# Nanobody substitutions against ribosomal protein uS5c

The target is small ribosomal subunit protein uS5c.

Target sequence: MQNMNEQQEQWQERVIQIRRVAKVVKGGKKLSFRVLVVVGNLNGCVGVGMGKAADVMSAVTKAVVDAKKQLINITLTPTNSIVHASQGRFSAAVVFLKPAASGSGVIAGGAVRSVMELAGIQNVLSKQLGGSNPLNNAKAALLALKSSSANAR

Starting nanobody, numbered sequentially along the chain: QVQLQESGGGLEQAGDSLRLSCAASGLTRSRTSSGWFRQAPGKEREFVAYISWSGSITYYTNSVKGRFTISRDNAKNTVYLQMNSLKPEDTAVYYCARIYITITTSRSETEEYWGQGTQVTVSS

Folding the sequences together gives this model.
């Protein structure tokens, strides 16, 4: 990846879950898809969104729009990590984050890893301490990130 | 302008295999997600398979899972659908699609590109 002249924001989206959902209606079942995405600029701004549509491609588009409505901003350390250890909770999901030294990499799995990476974090330790729901873990990770740099804001 | 061209369709017997290709031409953009759709006569177009731009995420509709494989070659700007164990109900026109999502601080915008379709016919 290349910076051109100035620090252009490099926004990315990453699909983290696709599920088929069915709704019982008169006349039978209506199939649709639910997609979870992470959107981030690789420079401290990241969000998580969900979209639902009759096909996966349309659901991704809706999920990106949804994620953009719920962005958070954090300040990264000079080593592209977080400032303070922190914990976030969303529903049954609990995510713990700890700063890590340069070269450590992103030690996270699943949805949490995607949130860290698209926030631009290159060095962090994480643990999932609660439930396994991908959406809830992504949201818990966002809350943990928010408290890791904002100190209560 | 991006244009998508499907190829590889044809007439096959049940149980056979077929590989579809979707090549992009024109000014292409990086980081596009791609998918395959199909439309049987008298039915609405239905989703078949999805692949993320990196290839790391794939998803298949239930009726083709285990039989079809979506893949991509970013150097050739081409997306493939390997169709194994073909069934008569796979008969349809197959369309490839790509989406490019442009994200800025204030908004996101989507560009959708569709191919013209390639016929796949599977006889008993």
């Amino acid at each position: 990846m290349q910076n051109m002249n100035e620090q252009q924001e490099q926004w990315q989206e990453r699909v983290i879950q696709i599920r088929r959902v069915a709704k019982v209606v008169k006349g039978g079942k209506k199939l649709s898809f639910r997609v979870l995405v992470v959107v981030g600029n690789l420079n401290g701004c990241v969000g998580v969104g969900m979209g639902k549509a009759a096909d996966v491609m349309s659901a991704v588009t809706k999920a990106v729009v949804d994620a953009k409505k719920q962005l958070i901003n954090i300040t990264l350390t000079p080593t592209n990590s977080i400032v303070h250890a922190s914990q976030g909770r969303f529903s049954a999901a609990v995510v713990f984050l700890k700063p890590a030294a340069s070269g450590s990499g992103v030690i996270a799995g699943g949805a949490v890893r995607s949130v860290m990476e698209l926030a631009g974090i290159q060095n962090v330790l994480s643990k999932q301490l609660g439930g396994s729901n991908p959406l809830n873990n992504a949201k818990a990770a966002l809350l943990a990130l928010k408290s890791s740099s904002a100190n209560a804001r | 302008q991006v244009q998508l061209q499907e190829s590889g369709g044809g007439l096959e017997q049940a149980g056979d295999s077929l590989r579809l290709s979707c090549a992009a031409s024109g000014l292409t953009r990086s980081r596009t997600s791609s998918g395959w759709f199909r439309q049987a006569p008298g039915k609405e177009r239905e989703f078949v398979a999805y692949i993320s731009w990196s290839g790391s995420i794939t998803y298949y509709t239930n009726s083709v899972k285990g039989r079809f494989t979506i893949s991509r070659d970013n150097a050739k700007n081409t997306v493939y659908l390997q169709m194994n164990s073909l069934k008569p109900e796979d008969t349809a026109v197959y369309y490839c699609a790509r989406i490019y999502i442009t994200i800025t601080t204030s908004r996101s915008e989507t560009e959708e590109y569709w191919g013209q379709g390639t016929q796949v016919t599977v006889s008993s």

All structures and effects here come from comparing computed models of the complex, not from measurement.

## 1. S33->H/Y50->E/R107->F

The binder's Y50, in CDR2, rests against target I18, V56, M57 and V60. Its S33 (CDR1) and R107 (CDR3) only graze target M57 and K68, respectively. The predicted verdict is a greatly impaired binder, so the starting design remains the running best.

No reliable pose emerges. Putting a charged glutamate against a hydrophobic patch is a likely cause, though the three substitutions are not separated here.

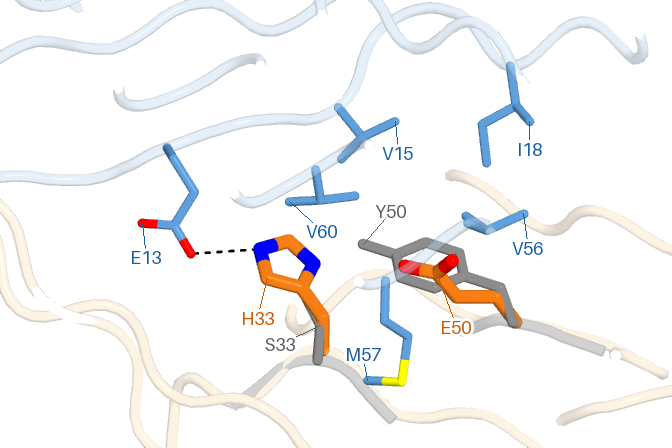
Y50->E and S33->H near target E13, I18, V56, M57 and V60, with old side chains gray, new ones orange and target residues blue. Dashes in these pictures mark polar contacts in a single prediction; the text goes by what most predictions agree on, which may be fewer bonds.

## 2. S33->E/Y50->R/Y59->N

Binder S33 and Y50 change again, along with CDR2 residue Y59, which lies against target I18 and F33 and hydrogen-bonds to the backbone of R20. Relative to the running best, predicted binding deteriorates sharply, and the mutant is dropped.

The model cannot place it with confidence. Exchanging two aromatic rings for charged or polar groups probably removes much of the packing around target I18.

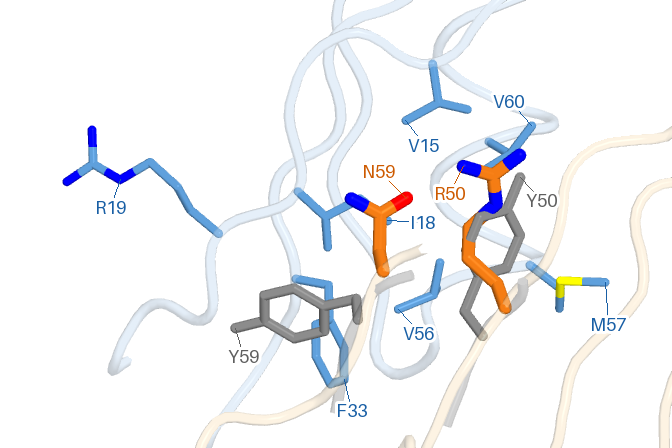
Y50->R and Y59->N with target I18, F33, V56, M57 and V60.

## 3. Y50->V

Only binder Y50 changes, giving up the ring that spans target I18, V56, M57 and V60. Taken alone, this substitution is expected to make binding far weaker, and it is not kept.

Again there is no dependable pose. Valine is nonpolar but short, which suggests that hydrophobicity is not enough here without the reach and shape of tyrosine.

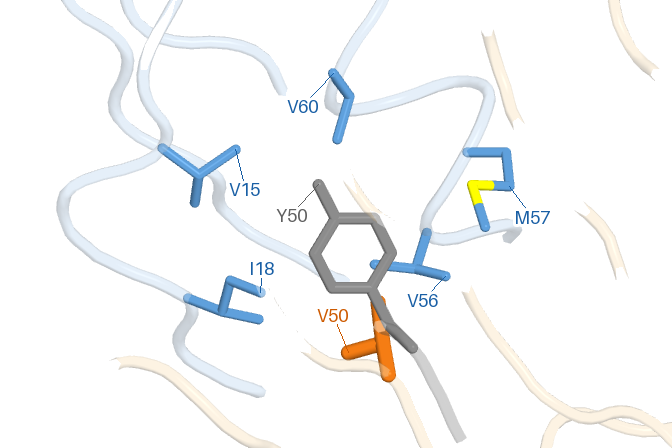
Y50->V with target V15, I18, V56, M57 and V60.

## 4. R31->K/S108->V/T110->S

In the binder, R31 of CDR1 leans on target Q12. In CDR3, S108 skims target V64 and V65, and T110 sits against target T61. The mutant shows better predicted binding and becomes the running best.

V108 now nestles against V64, V65 and K68 on the target helix, while S110 keeps its contact and K31 only brushes Q12. Elsewhere, binder I57 meets target V15, and binder T61 hydrogen-bonds to target R20. A nonpolar side chain beside two target valines is a plausible source of the gain, but it is not tested alone.

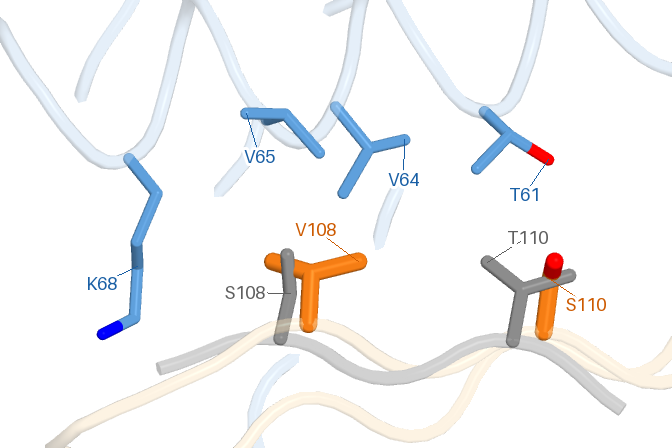
S108->V and T110->S with target T61, V64, V65 and K68.

## 5. S34->N/I103->F/R107->Y

Binder I103, in CDR3, fits among target W11, V39, V64 and K68. Binder S34 (CDR1) and R107 make only glancing contact with target M57 and K68, respectively. Per the model, the mutant severely impairs recognition of the target, and it is discarded.

F103 retains only W11, while N34 and Y107 stay marginal. Binder F37 gains contact with target D55. The rigid phenyl ring may be unable to enter the space that isoleucine fills.

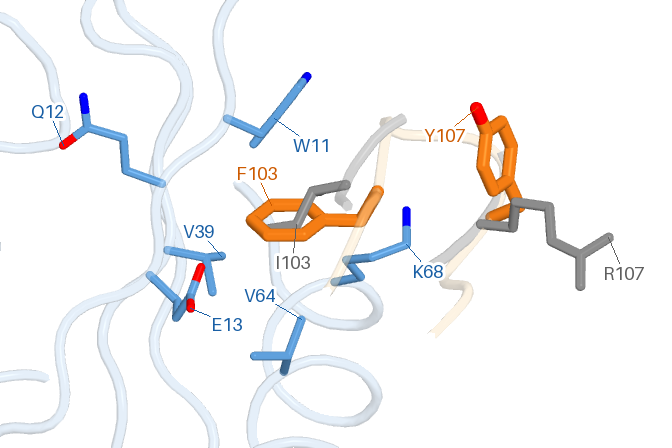
I103->F and R107->Y with target W11, V39, V64 and K68.

## 6. I57->T/I103->P/R107->Y

Binder I57, in CDR2, contacts target V15. I103 occupies its site between target W11 and the helix, and R107 grazes target K68. The computed verdict is a much poorer binder, leaving the running best in place.

The pose shifts. P103 scarcely reaches target E9 and W11, T57 only skims I18, and Y107 has no stable partner. Some contacts form elsewhere, but binder F47 loses target F33, Y50 loses I18, and T105 loses its backbone hydrogen bond to K68. Proline may distort CDR3, compounding the loss of two isoleucines.

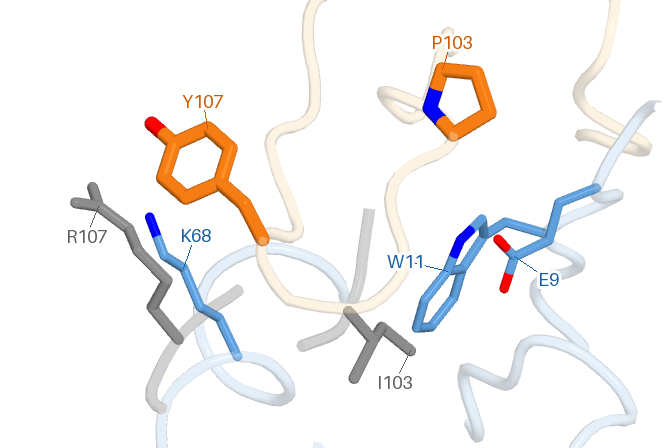
I103->P and R107->Y with target E9, W11 and K68, the old binder superimposed on the new pose.

## 7. Y50->R/Y59->R/I101->T

In the running best, binder Y50 touches target V15 and I18, Y59 touches I18 and F33, and I101 of CDR3 touches E13 and V64. Modelled binding falls steeply, and none of the substitutions is retained.

The mutant has no trustworthy pose. Two arginines are probably a poor match for the nonpolar surface around target I18, particularly with the target's own R19 and R20 nearby.

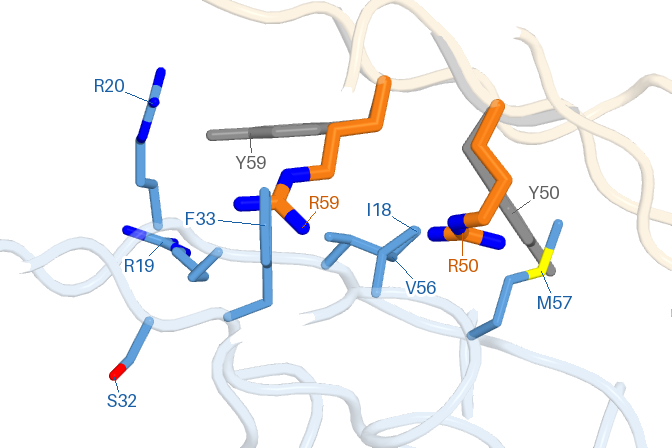
Y50->R and Y59->R, overlaid on the earlier pose, with target I18, R19, R20 and F33.

## 8. I101->N/S110->L/E112->K

All three positions are in the binder's CDR3. I101 contacts target E13 and V64, S110 contacts target T61, and E112 sits near the like-charged target D55. This mutant is predicted to bind less tightly than the running best and is set aside.

N101 hydrogen-bonds to target E13, K112 does so to S58, and L110 stays on T61. However, position 101 no longer covers V64, binder V108 loses target V65, and binder T61 loses its bond to R20. The new polar contacts apparently do not repay these losses.

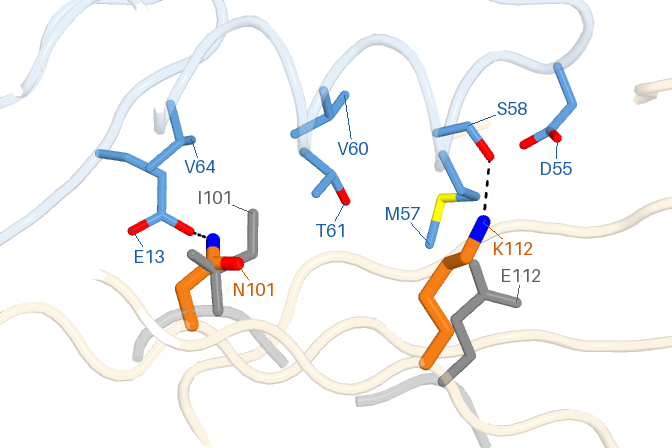
I101->N and E112->K with target E13, D55, S58 and V64.

## 9. S33->R/I103->P/T104->R

Binder S33 lies at the edge of target M57, I103 fills the site by target W11, and its CDR3 neighbor T104 makes a backbone hydrogen bond to target K68. The mutant shows far poorer computed binding and is not carried forward.

Its placement is too uncertain to assign contacts. Proline at 103 is again a suspect, although either bulky arginine could contribute.

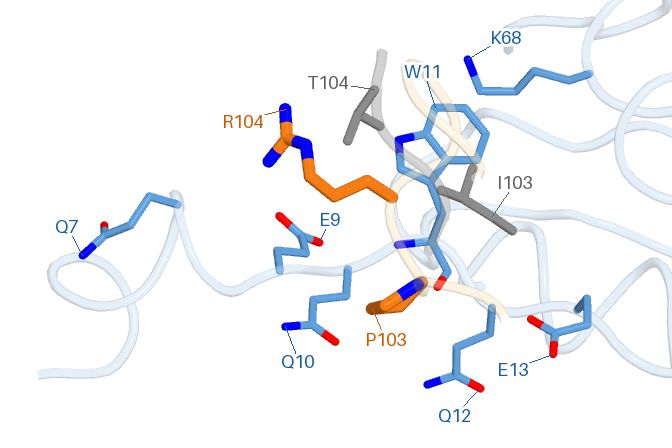
I103->P and T104->R, overlaid on the earlier pose, with target E9, W11, E13 and K68.

## 10. S33->H

The binder's small S33, which hardly reaches target M57, is the only residue changed. Per the model, histidine enhances recognition of the target, and this mutant becomes the running best.

H33 hydrogen-bonds to target E13 and rests on V60. Binder Y50, W53 and Y59 gain contacts with target V60, Q12 and R20, respectively, while binder T61 loses its bond to R20. Histidine seems to suit this boundary between polar and nonpolar surface, offering both a hydrogen bond and a flat ring. The result also suggests that mutant 1 suffers from its other substitutions.

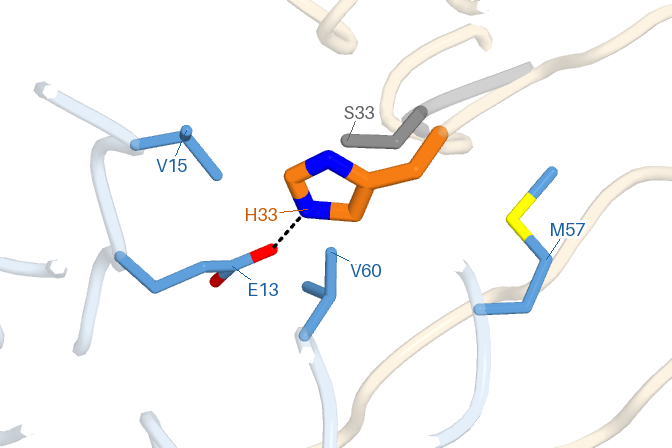
S33->H with target E13, V15, M57 and V60.

## 11. K31->R

Binder K31, in faint contact with target Q12, reverts to the starting arginine. The predicted verdict is an equivalent binder, so the running best keeps lysine.

R31 lies more fully against Q12, but that contact appears to add little.

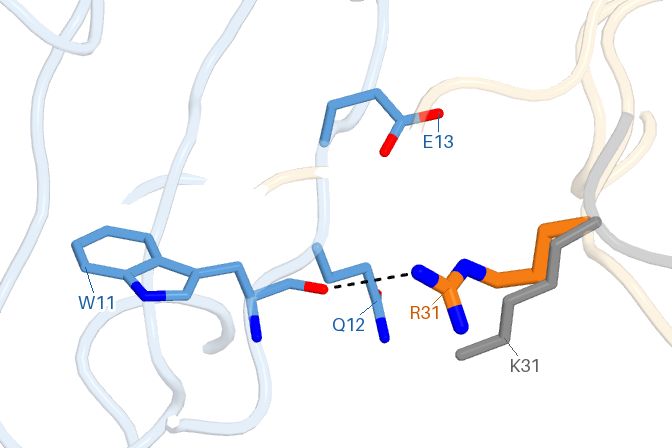
K31->R with target W11, Q12 and E13.

## 12. Y59->R

Binder Y59 now covers target I18, R19, R20 and F33 and hydrogen-bonds to the R20 backbone. Relative to the running best, predicted binding deteriorates, and tyrosine stays.

R59 keeps I18 and F33 and reaches V56, but gives up R19, R20 and the hydrogen bond. Binder I99 also loses target V60. A neutral ring with a hydroxyl probably sits beside the two target arginines more comfortably than another positive charge does.

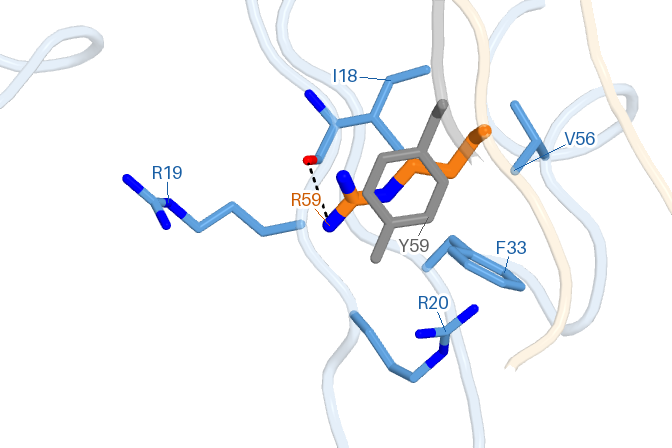
Y59->R with target I18, R19, R20, F33 and V56.

## 13. I57->V

Binder I57 lies along the target strand at V15, I16 and I18. With this substitution alone, the nanobody is expected to bind about as tightly as the running best, which is retained.

V57 holds only V15, and binder Y59 loses its packing against target R20. The extra reach of isoleucine therefore seems dispensable.

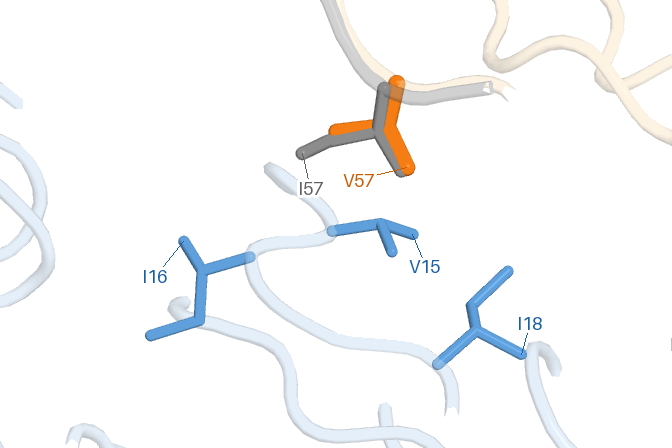
I57->V with target V15, I16 and I18.

## 14. S34->A/T105->D/S106->R

Binder S34 grazes target M57. In CDR3, T105 makes a backbone hydrogen bond to target K68, which S106 just brushes. The mutant shows essentially unchanged binding in the model and is not adopted.

D105 keeps the backbone bond and adds a hydrogen bond to target W11, while A34 and R106 remain peripheral. A backbone contact can survive a change of side chain, which may explain the tolerance.

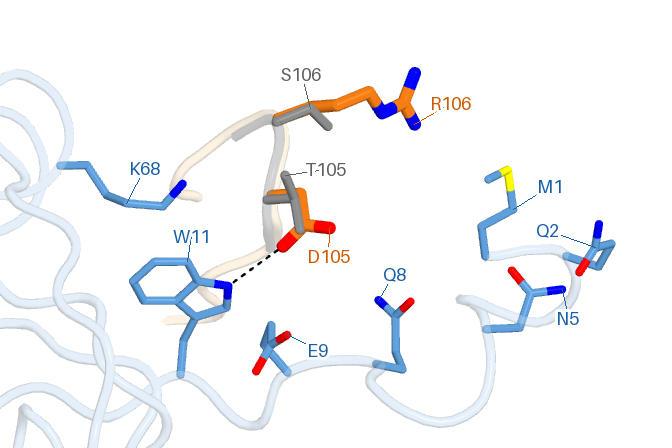
T105->D and S106->R with target E9, W11 and K68.

## 15. S34->A/W53->Y/I99->V

Binder W53, in CDR2, lies on target Q12 and hydrogen-bonds to the E13 backbone. I99, in CDR3, presses against target M57 and V60, and S34 is marginal at M57. Per the model, recognition of the target is greatly impaired, and the mutant is rejected.

No convincing pose is found. Since S34->A is tolerated in mutant 14, the smaller side chain at 53, at 99 or at both is the likelier cause.

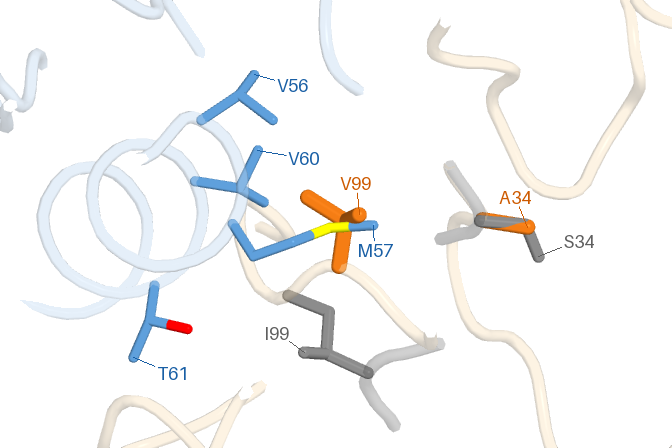
I99->V and S34->A, overlaid on the earlier pose, with target V56, M57, V60 and T61.

## 16. S34->F/Y50->W/T104->M

Binder Y50 spans target I18, V56, M57 and V60, S34 borders M57, and T104 has a backbone bond to target K68. The predicted verdict is a severely impaired binder, so the running best stands.

The model settles on no clear pose. Two enlarged side chains may crowd the region around M57, or phenylalanine may disturb the nanobody's own packing. The individual effects cannot be separated.

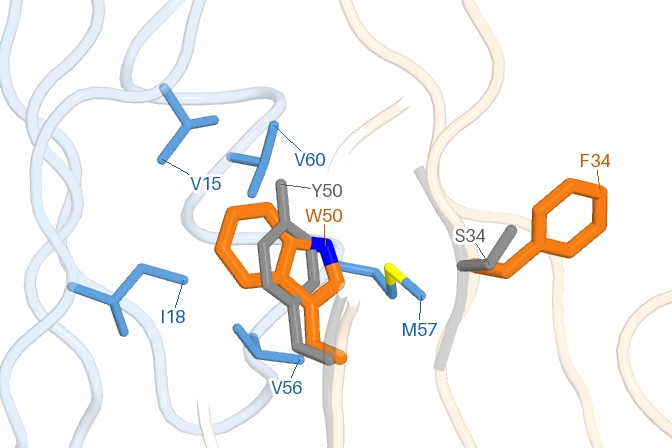
Y50->W and S34->F, overlaid on the earlier pose, with target I18, V56, M57 and V60.

## 17. I101->T/I103->M/S110->Y

Binder I101 rests on target V64, I103 contacts W11, E13, V39, V64 and K68, and S110 lightly touches target T61. Computed binding drops far below that of the running best, and the mutant is abandoned.

M103 keeps all of those neighbors and adds Q12, and Y110 settles on T61, but T101 only skims E13 and V64. In CDR2, W53 loses target Q12, I57 loses V15, and Y59 loses its bond to the R20 backbone. These scattered losses may matter, though the contacts at the substituted positions do not explain so large a drop.

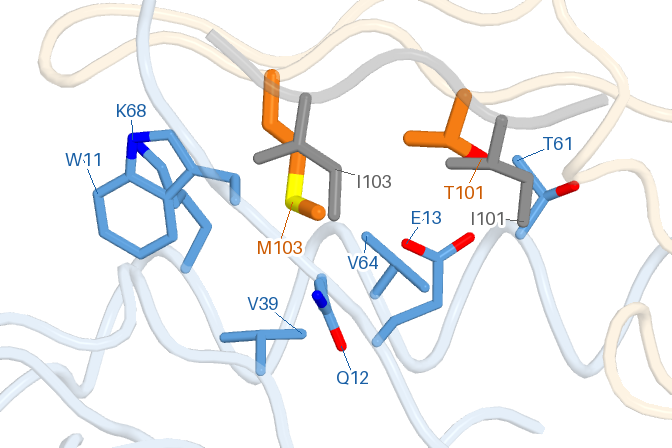
I103->M and I101->T with target W11, Q12, E13, V39, V64 and K68.

## 18. K31->R/S34->A/S54->D

Binder K31 and S34 have only slight contact with target Q12 and M57, respectively, and S54 in CDR2 has no consistent partner. Together, the substitutions are predicted to tighten binding, and the mutant becomes the running best.

R31 forms a salt bridge with target E13, D54 just reaches target R14, and A34 remains marginal. Better charge pairing is a reasonable explanation. K31->R alone is neutral and makes no such bridge in mutant 11, so no single substitution can take the credit.

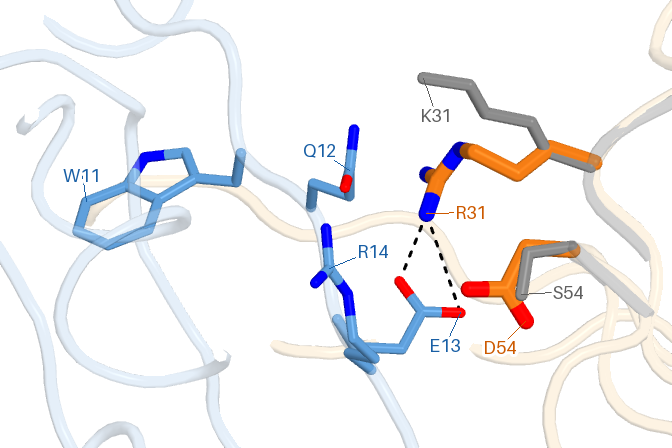
K31->R and S54->D with target W11, Q12, E13 and R14.

## Final design and what the target favors

Mutant 18 is the overall best, with a confidently modelled interface and far better predicted binding than the start. It carries S33->H/S34->A/S54->D/S108->V/T110->S, and position 31 is back to arginine.

Final sequence: QVQLQESGGGLEQAGDSLRLSCAASGLTRSRTHAGWFRQAPGKEREFVAYISWDGSITYYTNSVKGRFTISRDNAKNTVYLQMNSLKPEDTAVYYCARIYITITTSRVESEEYWGQGTQVTVSS

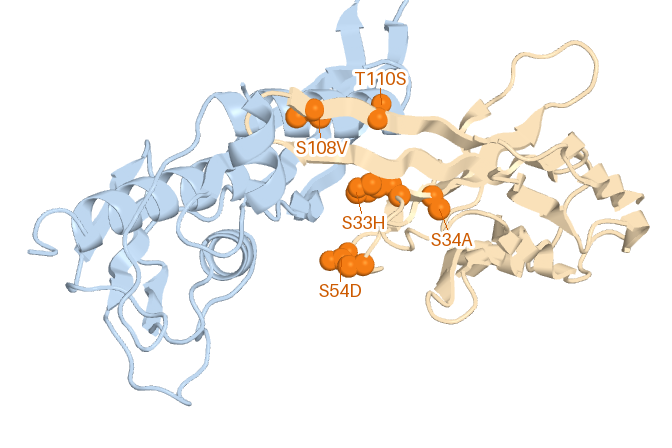
The final complex, with the target pale blue, the binder pale orange and side chains that differ from the start as orange spheres.

The predictions favor a binder that covers two largely nonpolar areas with closely fitting side chains. Binder Y50 and Y59, supported by F47, I57 and I99, cover the surface around target I18, F33, V56, M57 and V60. Binder I101, I103 and V108 cover the area around target W11, V39, V64 and K68. Single substitutions support keeping both tyrosines, whereas the case for W53, V108 and the isoleucines at 99, 101 and 103 rests on combined changes.

Around target E13, the models favor polar partners: histidine at 33, the backbone hydrogen bond made by W53 and, alongside A34 and D54, arginine at 31. Position 57 accepts valine, and positions 105 and 106 appear to have some freedom.

The predictions argue against charge or a change of size at 50, arginine at 59, polar residues at 101, and proline or phenylalanine at 103. Added hydrogen bonds look most useful when the existing hydrophobic packing stays intact.